Student: The target is a response regulator transcription factor from Bacteroidota: MKILLLEGDPRTATIIKNSLAEHAYDVTHLTEGTLDETVATSKNFDLVILDIVLPHISGLELCKRIRKEKIKLKILILSALSGVEDRVKGLNCGADDYLGKPFHFSELLARIRALTRKFDEDEEAEQSSSVISLADLTLDVQFKTVTRAGKVIPLTLKEFKLLSTLLYNKNRVLSREHIAKEVWGHCLENQTNLIDVYINYLRTKIDRGFSKQLIYTMIGAGYVIKD

The starting design is a nanobody: EVKLVESGGGLVQPGGSLRLSCAASGRISSFSSTGWYRQTPGKQRDLVAGIISKGGTVYGDSVKGRFTISRDNTKNTVYLQMNSLKPEDTAVYYCAAYEGGGGDNEIKGYWGQGTQVTVSS

In silico complex, binder last:
């Protein structure tokens, strides 16, 4: 699965590229090129994610050109422009879906999966936007449920937020500061010890009593959930 | 107790390679994780690469594709192969090991004394 990303903000582009790579997508971020060059490049991809406002080309014109040339690829518009008229313009240019900024990564991922699902008689198509897995651990964001090795694991709201934060960033070491921001916001200026306490709560519930440890400490750096 | 001793640091030109070694006095495979860290003056130690008890590896973004962490359980040694070195890689490199996991609060961490790596033209 090859994805072409056209995003003018390097911070946003890096977050999207890294997050999608963790889900086995092959992402190419393109920052330069004429309209003609970009249309030609797009032929090598299965999905293009594009902002309507790009530094050197019009995203709307790119979308129109791709459709005029009958290029069979999916187009997801990702834009800060949130008015109804702007969304209609984006879809009328031939885009397959539109996602407004700001967005949650799980919403982006769900839209990508819906766009790239082959349509046939397969009714077992996976529901991907609300479920995150690692080994035999499964977290459902919609129903706020967690299972480990088929066993339902009851978590408090904070434990669930912590586990989901780790799982959204699986295989990446997260600092205590990052975890504090994501799970407690900015209210934990001098309470990073609380993060260690909640990590131990999670370990007690999802690692203790199971043959495979998933939550690891990288001393001096933070925590990672990894298979 | 457990002692970690780093070696293999030195002076190297940009584009060069070094291999760091971290020898442990105990079984290194029994630690929950082992890692290489680096520190420049006035900054906190940053994780460079880690290896967990099951053999899985993690890397910092700035070293992915250039550095490789590995472990030799028969020699109780963890290695960091550093290729395509850049001046930004200049730092004191530390080995550290984390003994516990699985919800156990009596988890101990151990640090080596560090080895200097200098990359200059």
């Amino acid at each position: 699965m090859k994805i072409l990303l056209l995003e003018g903000d390097p911070r946003t582009a890096t977050i999207i590229k890294n997050s999608l790579a963790e889900h086995a997508y092959d992402v190419t971020h393109l920052t330069e090129g004429t309209l003609d060059e970009t249309v030609a490049t797009s032929k090598n991809f299965d999905l293009v994610i594009l902002d309507i406002v790009l530094p050197h080309i019009s995203g709307l014109e790119l979308c129109k050109r791709i459709r005029k040339e009958k290029i069979k690829l999916k187009i997801l518009i990702l834009s800060a422009l949130s008015g109804v008229e702007d969304r209609v313009k984006g879809l009328n240019c031939g885009a397959d879906d539109y996602l407004g900024k700001p967005f949650h990564f799980s919403e982006l991922l769900a839209r990508i999966r819906a766009l790239t699902r082959k349509f046939d008689e397969d009714e077992e198509a996976e529901q991907s936007s609300s479920v995150i897995s690692l080994a035999d651990l499964t977290l459902d964001v919609q129903f706020k449920t967690v299972t480990r090795a088929g066993k339902v694991i009851p978590l408090t709201l904070k434990e669930f937020k912590l586990l989901s934060t780790l799982l959204y960033n699986k295989n990446r070491v997260l600092s205590r500061e990052h975890i504090a921001k994501e799970v407690w916001g900015h209210c934990l200026e001098n309470q990073t010890n609380l993060i260690d306490v909640y990590i131990n709560y999670l370990r007690t519930k999802i690692d203790r009593g199971f043959s495979k440890q998933l939550i690891y400490t990288m001393i001096g750096a933070g925590y990672v959930i990894k298979d | 107790e457990v002692k970690l001793v780093e070696s293999g640091g030195g002076l190297v030109q940009p584009g060069g390679s070094l291999r760091l070694s971290c020898a442990a006095s105990g079984r290194i495979s029994s630690f929950s994780s082992t890692g290489w860290y680096r520190q420049t003056p006035g900054k906190q130690r940053d994780l460079v690469a880690g290896i967990i008890s099951k053999g899985g590896t993690v890397y910092g973004d700035s070293v992915k594709g250039r550095f490789t962490i590995s472990r030799d359980n028969t020699k109780n040694t963890v290695y960091l192969q550093m290729n395509s070195l850049k001046p930004e890689d200049t730092a004191v490199y530390y080995c550290a090991a984390y003994e516990g996991g699985g919800g156990d609060n009596e988890i101990k961490g151990y640090w080596g004394q560090g080895t200097q790596v200098t990359v200059s033209s």

How does it sit?

Tutor: The structures and binding effects here are model predictions, not experimental findings. Numbering is sequential along each chain, rather than by an antibody scheme.

The binder's Ser33, in CDR1, and framework Tyr37 hydrogen-bond to the target backbone at Thr217 and Ile219, respectively. Its Tyr37, Tyr98 and Trp111 gather around target Ile219. In CDR2, Ile52 and Val58 lean on target Lys226, while Asn105 in CDR3 hydrogen-bonds to target Asn200, on a helix.

Student: What does the first trial, Ser32→Leu/Lys54→Thr/Val58→Trp in the binder, do?

Tutor: It is predicted to weaken binding. Ser32 and Lys54 only graze the target, whereas Val58 rests against its Val173 and Lys226. Tryptophan may be too bulky there, but the variant has no reliable pose to confirm that.

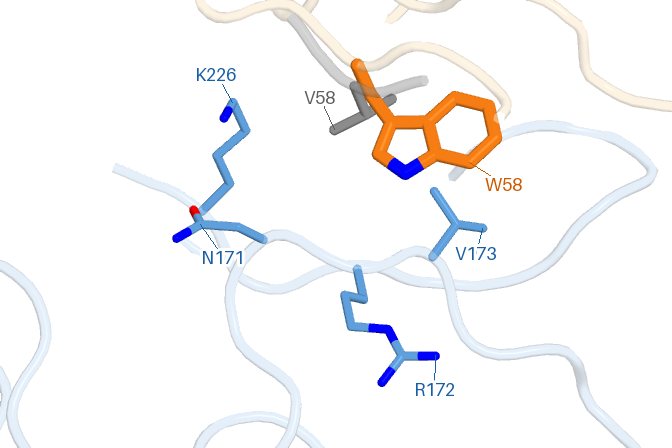
Val58→Trp, with the old side chain gray, the new one orange, and target residues including Val173 and Lys226 blue. Only one of the repeated predictions is pictured each time, with dashes for its possible hydrogen bonds; the text follows the consensus of the predictions, so the two can differ.

Student: And Gly56→Lys/Tyr98→Asn/Gly103→Glu?

Tutor: That ranks worse. Both glycines touch the target lightly, while Tyr98 in CDR3 covers target Thr217 and Ile219. Polar asparagine may suit that isoleucine poorly, though the new contacts are uncertain.

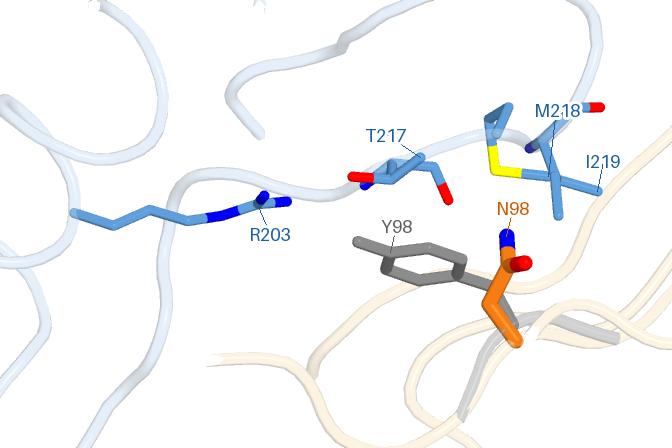
Tyr98→Asn beside target Thr217 and Ile219.

Student: What about Thr57→Tyr alone?

Tutor: It is predicted to be harmful. Thr57 bonds to target Lys226 through its backbone, which tyrosine could also do. The ring might disturb CDR2, but with no dependable placement, the contacts leave this unexplained.

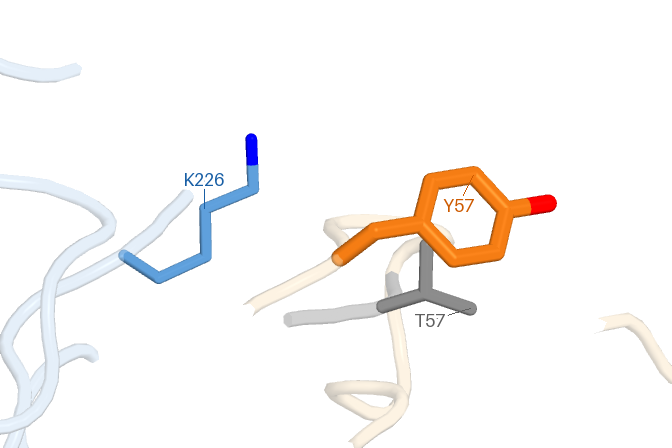
Thr57→Tyr near target Lys226.

Student: How does Val58→Met/Gly109→Leu fare?

Tutor: It comes out behind in the prediction. Methionine lengthens the side chain facing target Val173 and Lys226, and leucine adds bulk where Gly109 skims target Ile219. Either could crowd the interface, but the binding arrangement is unresolved.

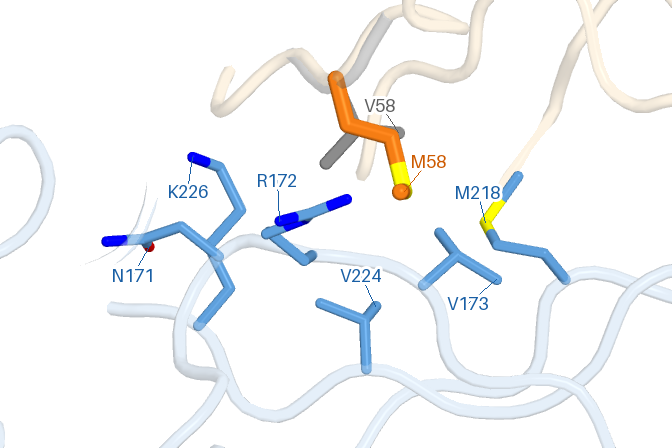
Val58→Met among target Val173, Met218 and Lys226.

Student: What happens with Asp104→Gly?

Tutor: It is predicted to strengthen binding and enters the working design. Asp104, in CDR3, has no lasting target contact, while glycine brushes target Asn200, Arg203, Thr204 and Arg208. Binder Lys54 also gains contact with target Lys212. Glycine's own contacts are light, so the benefit may come from letting the loop settle against the helix.

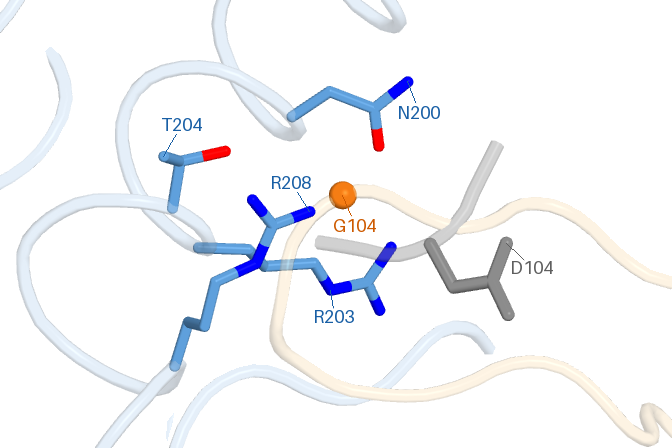
Asp104→Gly beside target Asn200, Arg203, Thr204 and Arg208.

Student: And Val58→Tyr/Gly103→Tyr?

Tutor: This ranks far worse than the new working design. Val58 lies against target Val173 and Lys226, and Gly103's backbone now bonds to target Arg208. Either ring might disrupt that fit, though the variant cannot be placed with confidence.

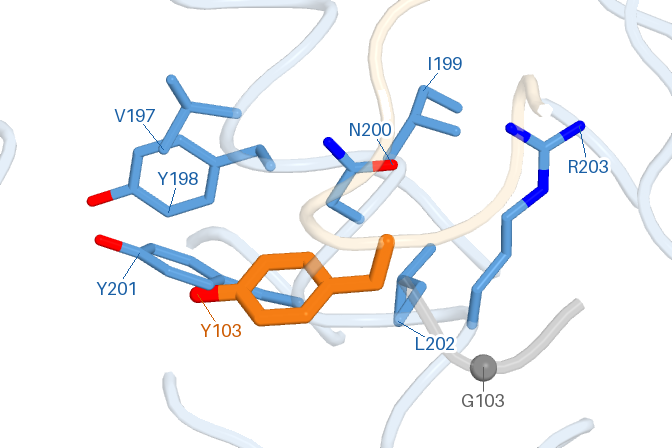
Gly103→Tyr near target Asn200 and Arg203.

Student: What of Ile52→Phe/Ser53→Trp/Gly102→Asn?

Tutor: Binding is predicted to weaken greatly. Ile52 sits against target Tyr216 and Lys226, Ser53 grazes that tyrosine, and Gly102 lightly meets target Arg203, Asp207 and Gln213. No trustworthy pose emerges, but adjacent aromatics could overfill the space under CDR2.

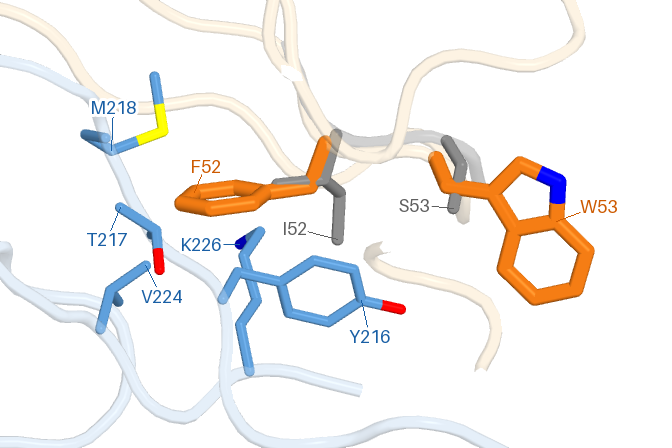
Ile52→Phe/Ser53→Trp beside target Tyr216 and Lys226.

Student: How about Lys54→Thr/Gly103→Met/Gly109→Arg?

Tutor: The prediction puts it far behind. At stake are Lys54's contact with target Lys212, Gly103's bond to target Arg208, and Gly109's light touch on target Ile219. Losing glycines may restrict CDR3, although the new geometry is unclear.

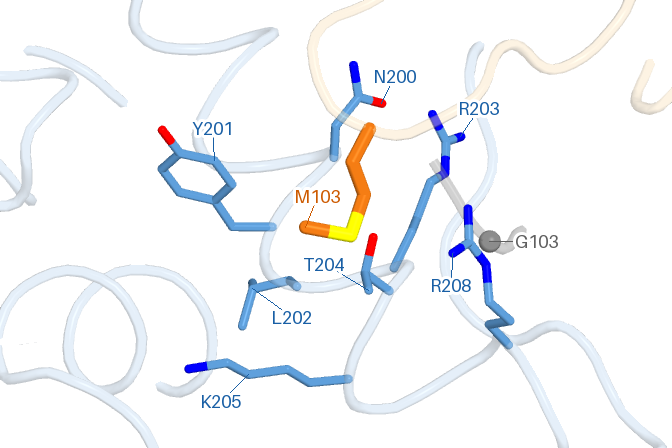
Gly103→Met near target Arg203, Thr204 and Arg208.

Student: And Thr34→Arg by itself?

Tutor: It is predicted to be very harmful. Thr34, in CDR1, hardly reaches target Met218, and the variant has no credible pose, so contacts explain little. A long, charged side chain may upset the nanobody's own packing.

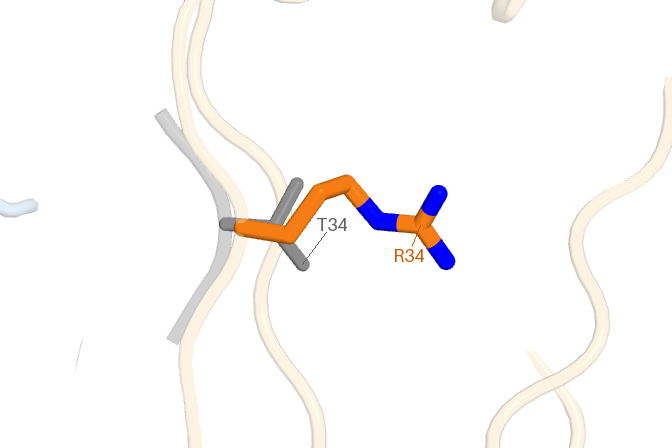
Thr34→Arg, with no target residue close enough to draw.

Student: What does Lys54→Ser/Tyr98→Ala do?

Tutor: It comes out far ahead in the prediction, and both substitutions are kept. Position 54 trades contact with target Lys212 for a hydrogen bond to the backbone of target Asp227. Tyr98 rests on target Thr217 at this stage, whereas alanine meets target Ile219.

Elsewhere, binder Ser53 bonds to target Tyr216, Gly101's backbone bonds to target Arg203, and Ile107 settles on target Thr217. Smaller side chains may allow a closer approach, but neither substitution can take the credit alone.

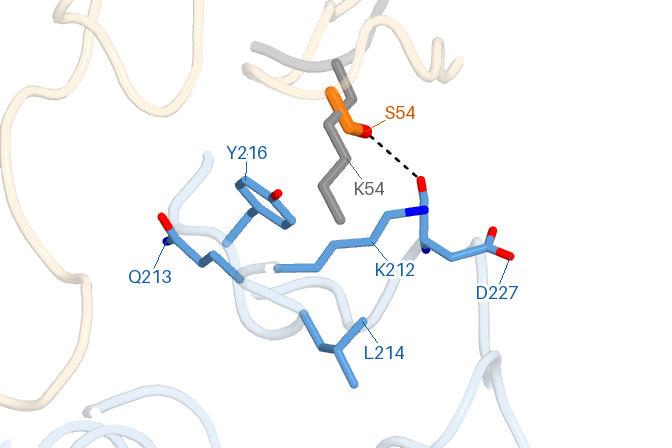
Lys54→Ser with target Lys212, Tyr216 and Asp227.

Student: And Thr34→Ile/Ala96→Thr/Gly103→Thr?

Tutor: That trial ranks far worse. Ala96 nestles against target Ile219, Thr34 skims target Met218, and Gly103 brushes the target around Arg203. Branched threonine may fit poorly at 96 or 103, a tentative reading without a reliable structure.

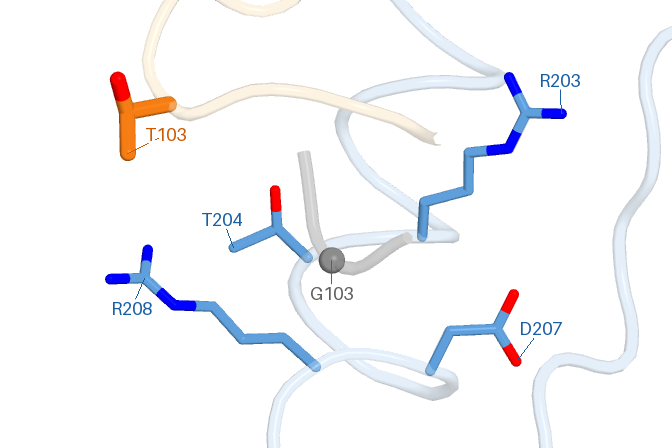
Gly103→Thr near target Arg203, Asp207 and Arg208.

Student: How does Val58→Leu/Gly101→Thr/Asn105→Ser compare?

Tutor: It is predicted to be helpful, and all three join the working design. Where valine now rests on target Lys226, leucine also reaches Asn171, Met218 and Val224, plausibly filling this largely nonpolar patch better. Thr101 keeps the backbone bond to target Arg203 and adds contact with Gln213. Ser105, like the asparagine it replaces, only grazes target Asn200.

The backbones of binder Gly103 and Gly104 gain bonds to target Asn200, and Gly103 to Arg208 too, while Ser53 loses its bond to target Tyr216. The individual contributions cannot be separated.

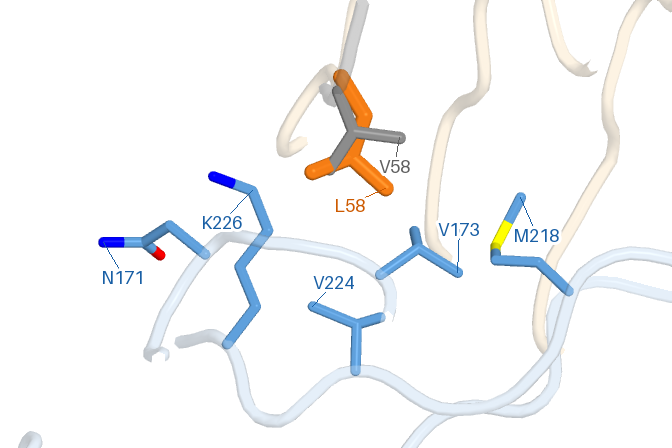
Val58→Leu among target Asn171, Met218, Val224 and Lys226.

Student: What about Gly35→Ala/Ile107→Leu?

Tutor: Predicted binding weakens. Position 35 scarcely meets target Met218 either way. Leu107 presses on target Thr217, which isoleucine now only brushes. However, binder Tyr37 shifts its packing from target Ile219 to Ala221, and Thr101 loses target Gln213. Those losses may outweigh the local gain.

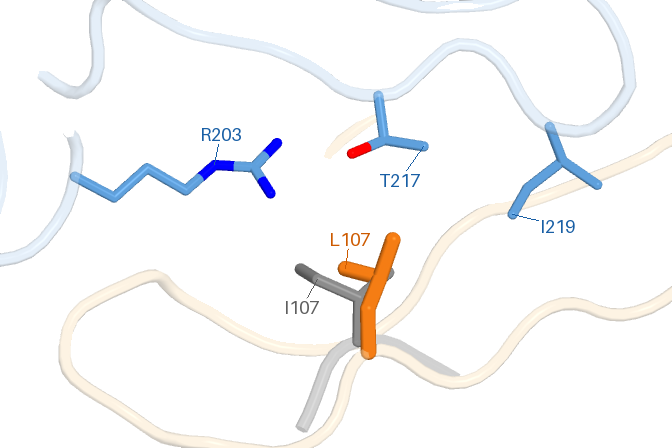
Ile107→Leu beside target Arg203, Thr217 and Ile219.

Student: And Gly35→Ala/Gly104→Ile/Ile107→Val?

Tutor: It comes out behind in the prediction. Positions 35 and 107 remain marginal contacts. Ile104 exchanges glycine's backbone bond to target Asn200 for one to Tyr223, and lies against target Arg176, Thr217 and Tyr223. Binder Tyr37 and Gly102 gain contacts too, but Ser32 loses target Tyr216 and Gly103 its bond to target Arg208. The loop seems to be redirected, with new contacts failing to repay the old.

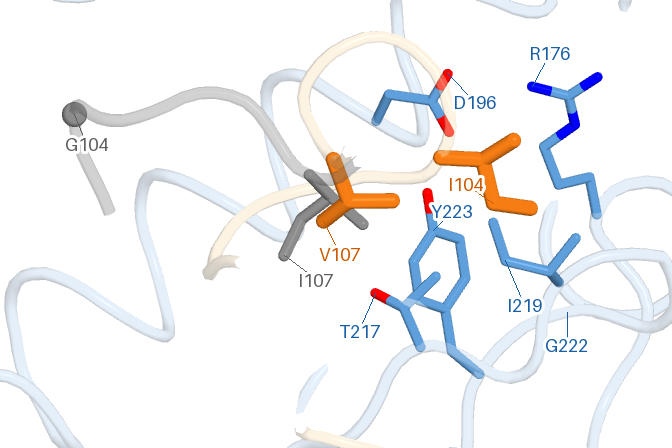
Gly104→Ile/Ile107→Val with target Arg176, Thr217 and Tyr223.

Student: Which design is best overall?

Tutor: The one carrying Lys54→Ser/Val58→Leu/Tyr98→Ala/Gly101→Thr/Asp104→Gly/Asn105→Ser. It ranks far better than the start and has a confidently predicted interface: EVKLVESGGGLVQPGGSLRLSCAASGRISSFSSTGWYRQTPGKQRDLVAGIISSGGTLYGDSVKGRFTISRDNTKNTVYLQMNSLKPEDTAVYYCAAAEGTGGGSEIKGYWGQGTQVTVSS

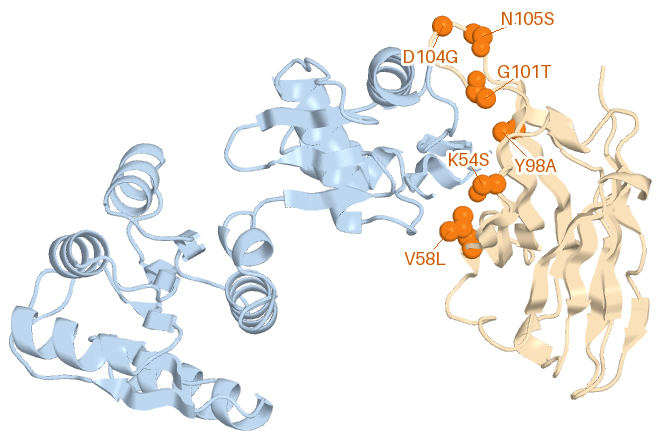
The final complex, with the target pale blue, the binder pale orange, and side chains that differ from the start as orange spheres.

Student: So what does this target want from a binder?

Tutor: The predictions favor a close fit around target Thr217 to Ile219. Binder Ser33 and Tyr37 supply hydrogen bonds to that backbone, while aromatic Tyr37 and Trp111 and small Ala96 and Ala98 surround the isoleucine. In CDR2, they favor medium, branched hydrophobic side chains, Ile52 and Leu58, around target Lys226, and a small polar Ser54 by target Asp227. In CDR3, they favor backbone bonds from Thr101, Gly103 and Gly104 to the target's Asn200, Arg203 and Arg208 patch, with glycine at 104 the only gain shown in isolation.

They disfavor arginine at binder position 34 and tyrosine at 57. Aromatics at 52, 53 or 58, methionine at 58, and replacements for Gly103 or Gly109 also look best avoided, though that evidence comes only from combined substitutions.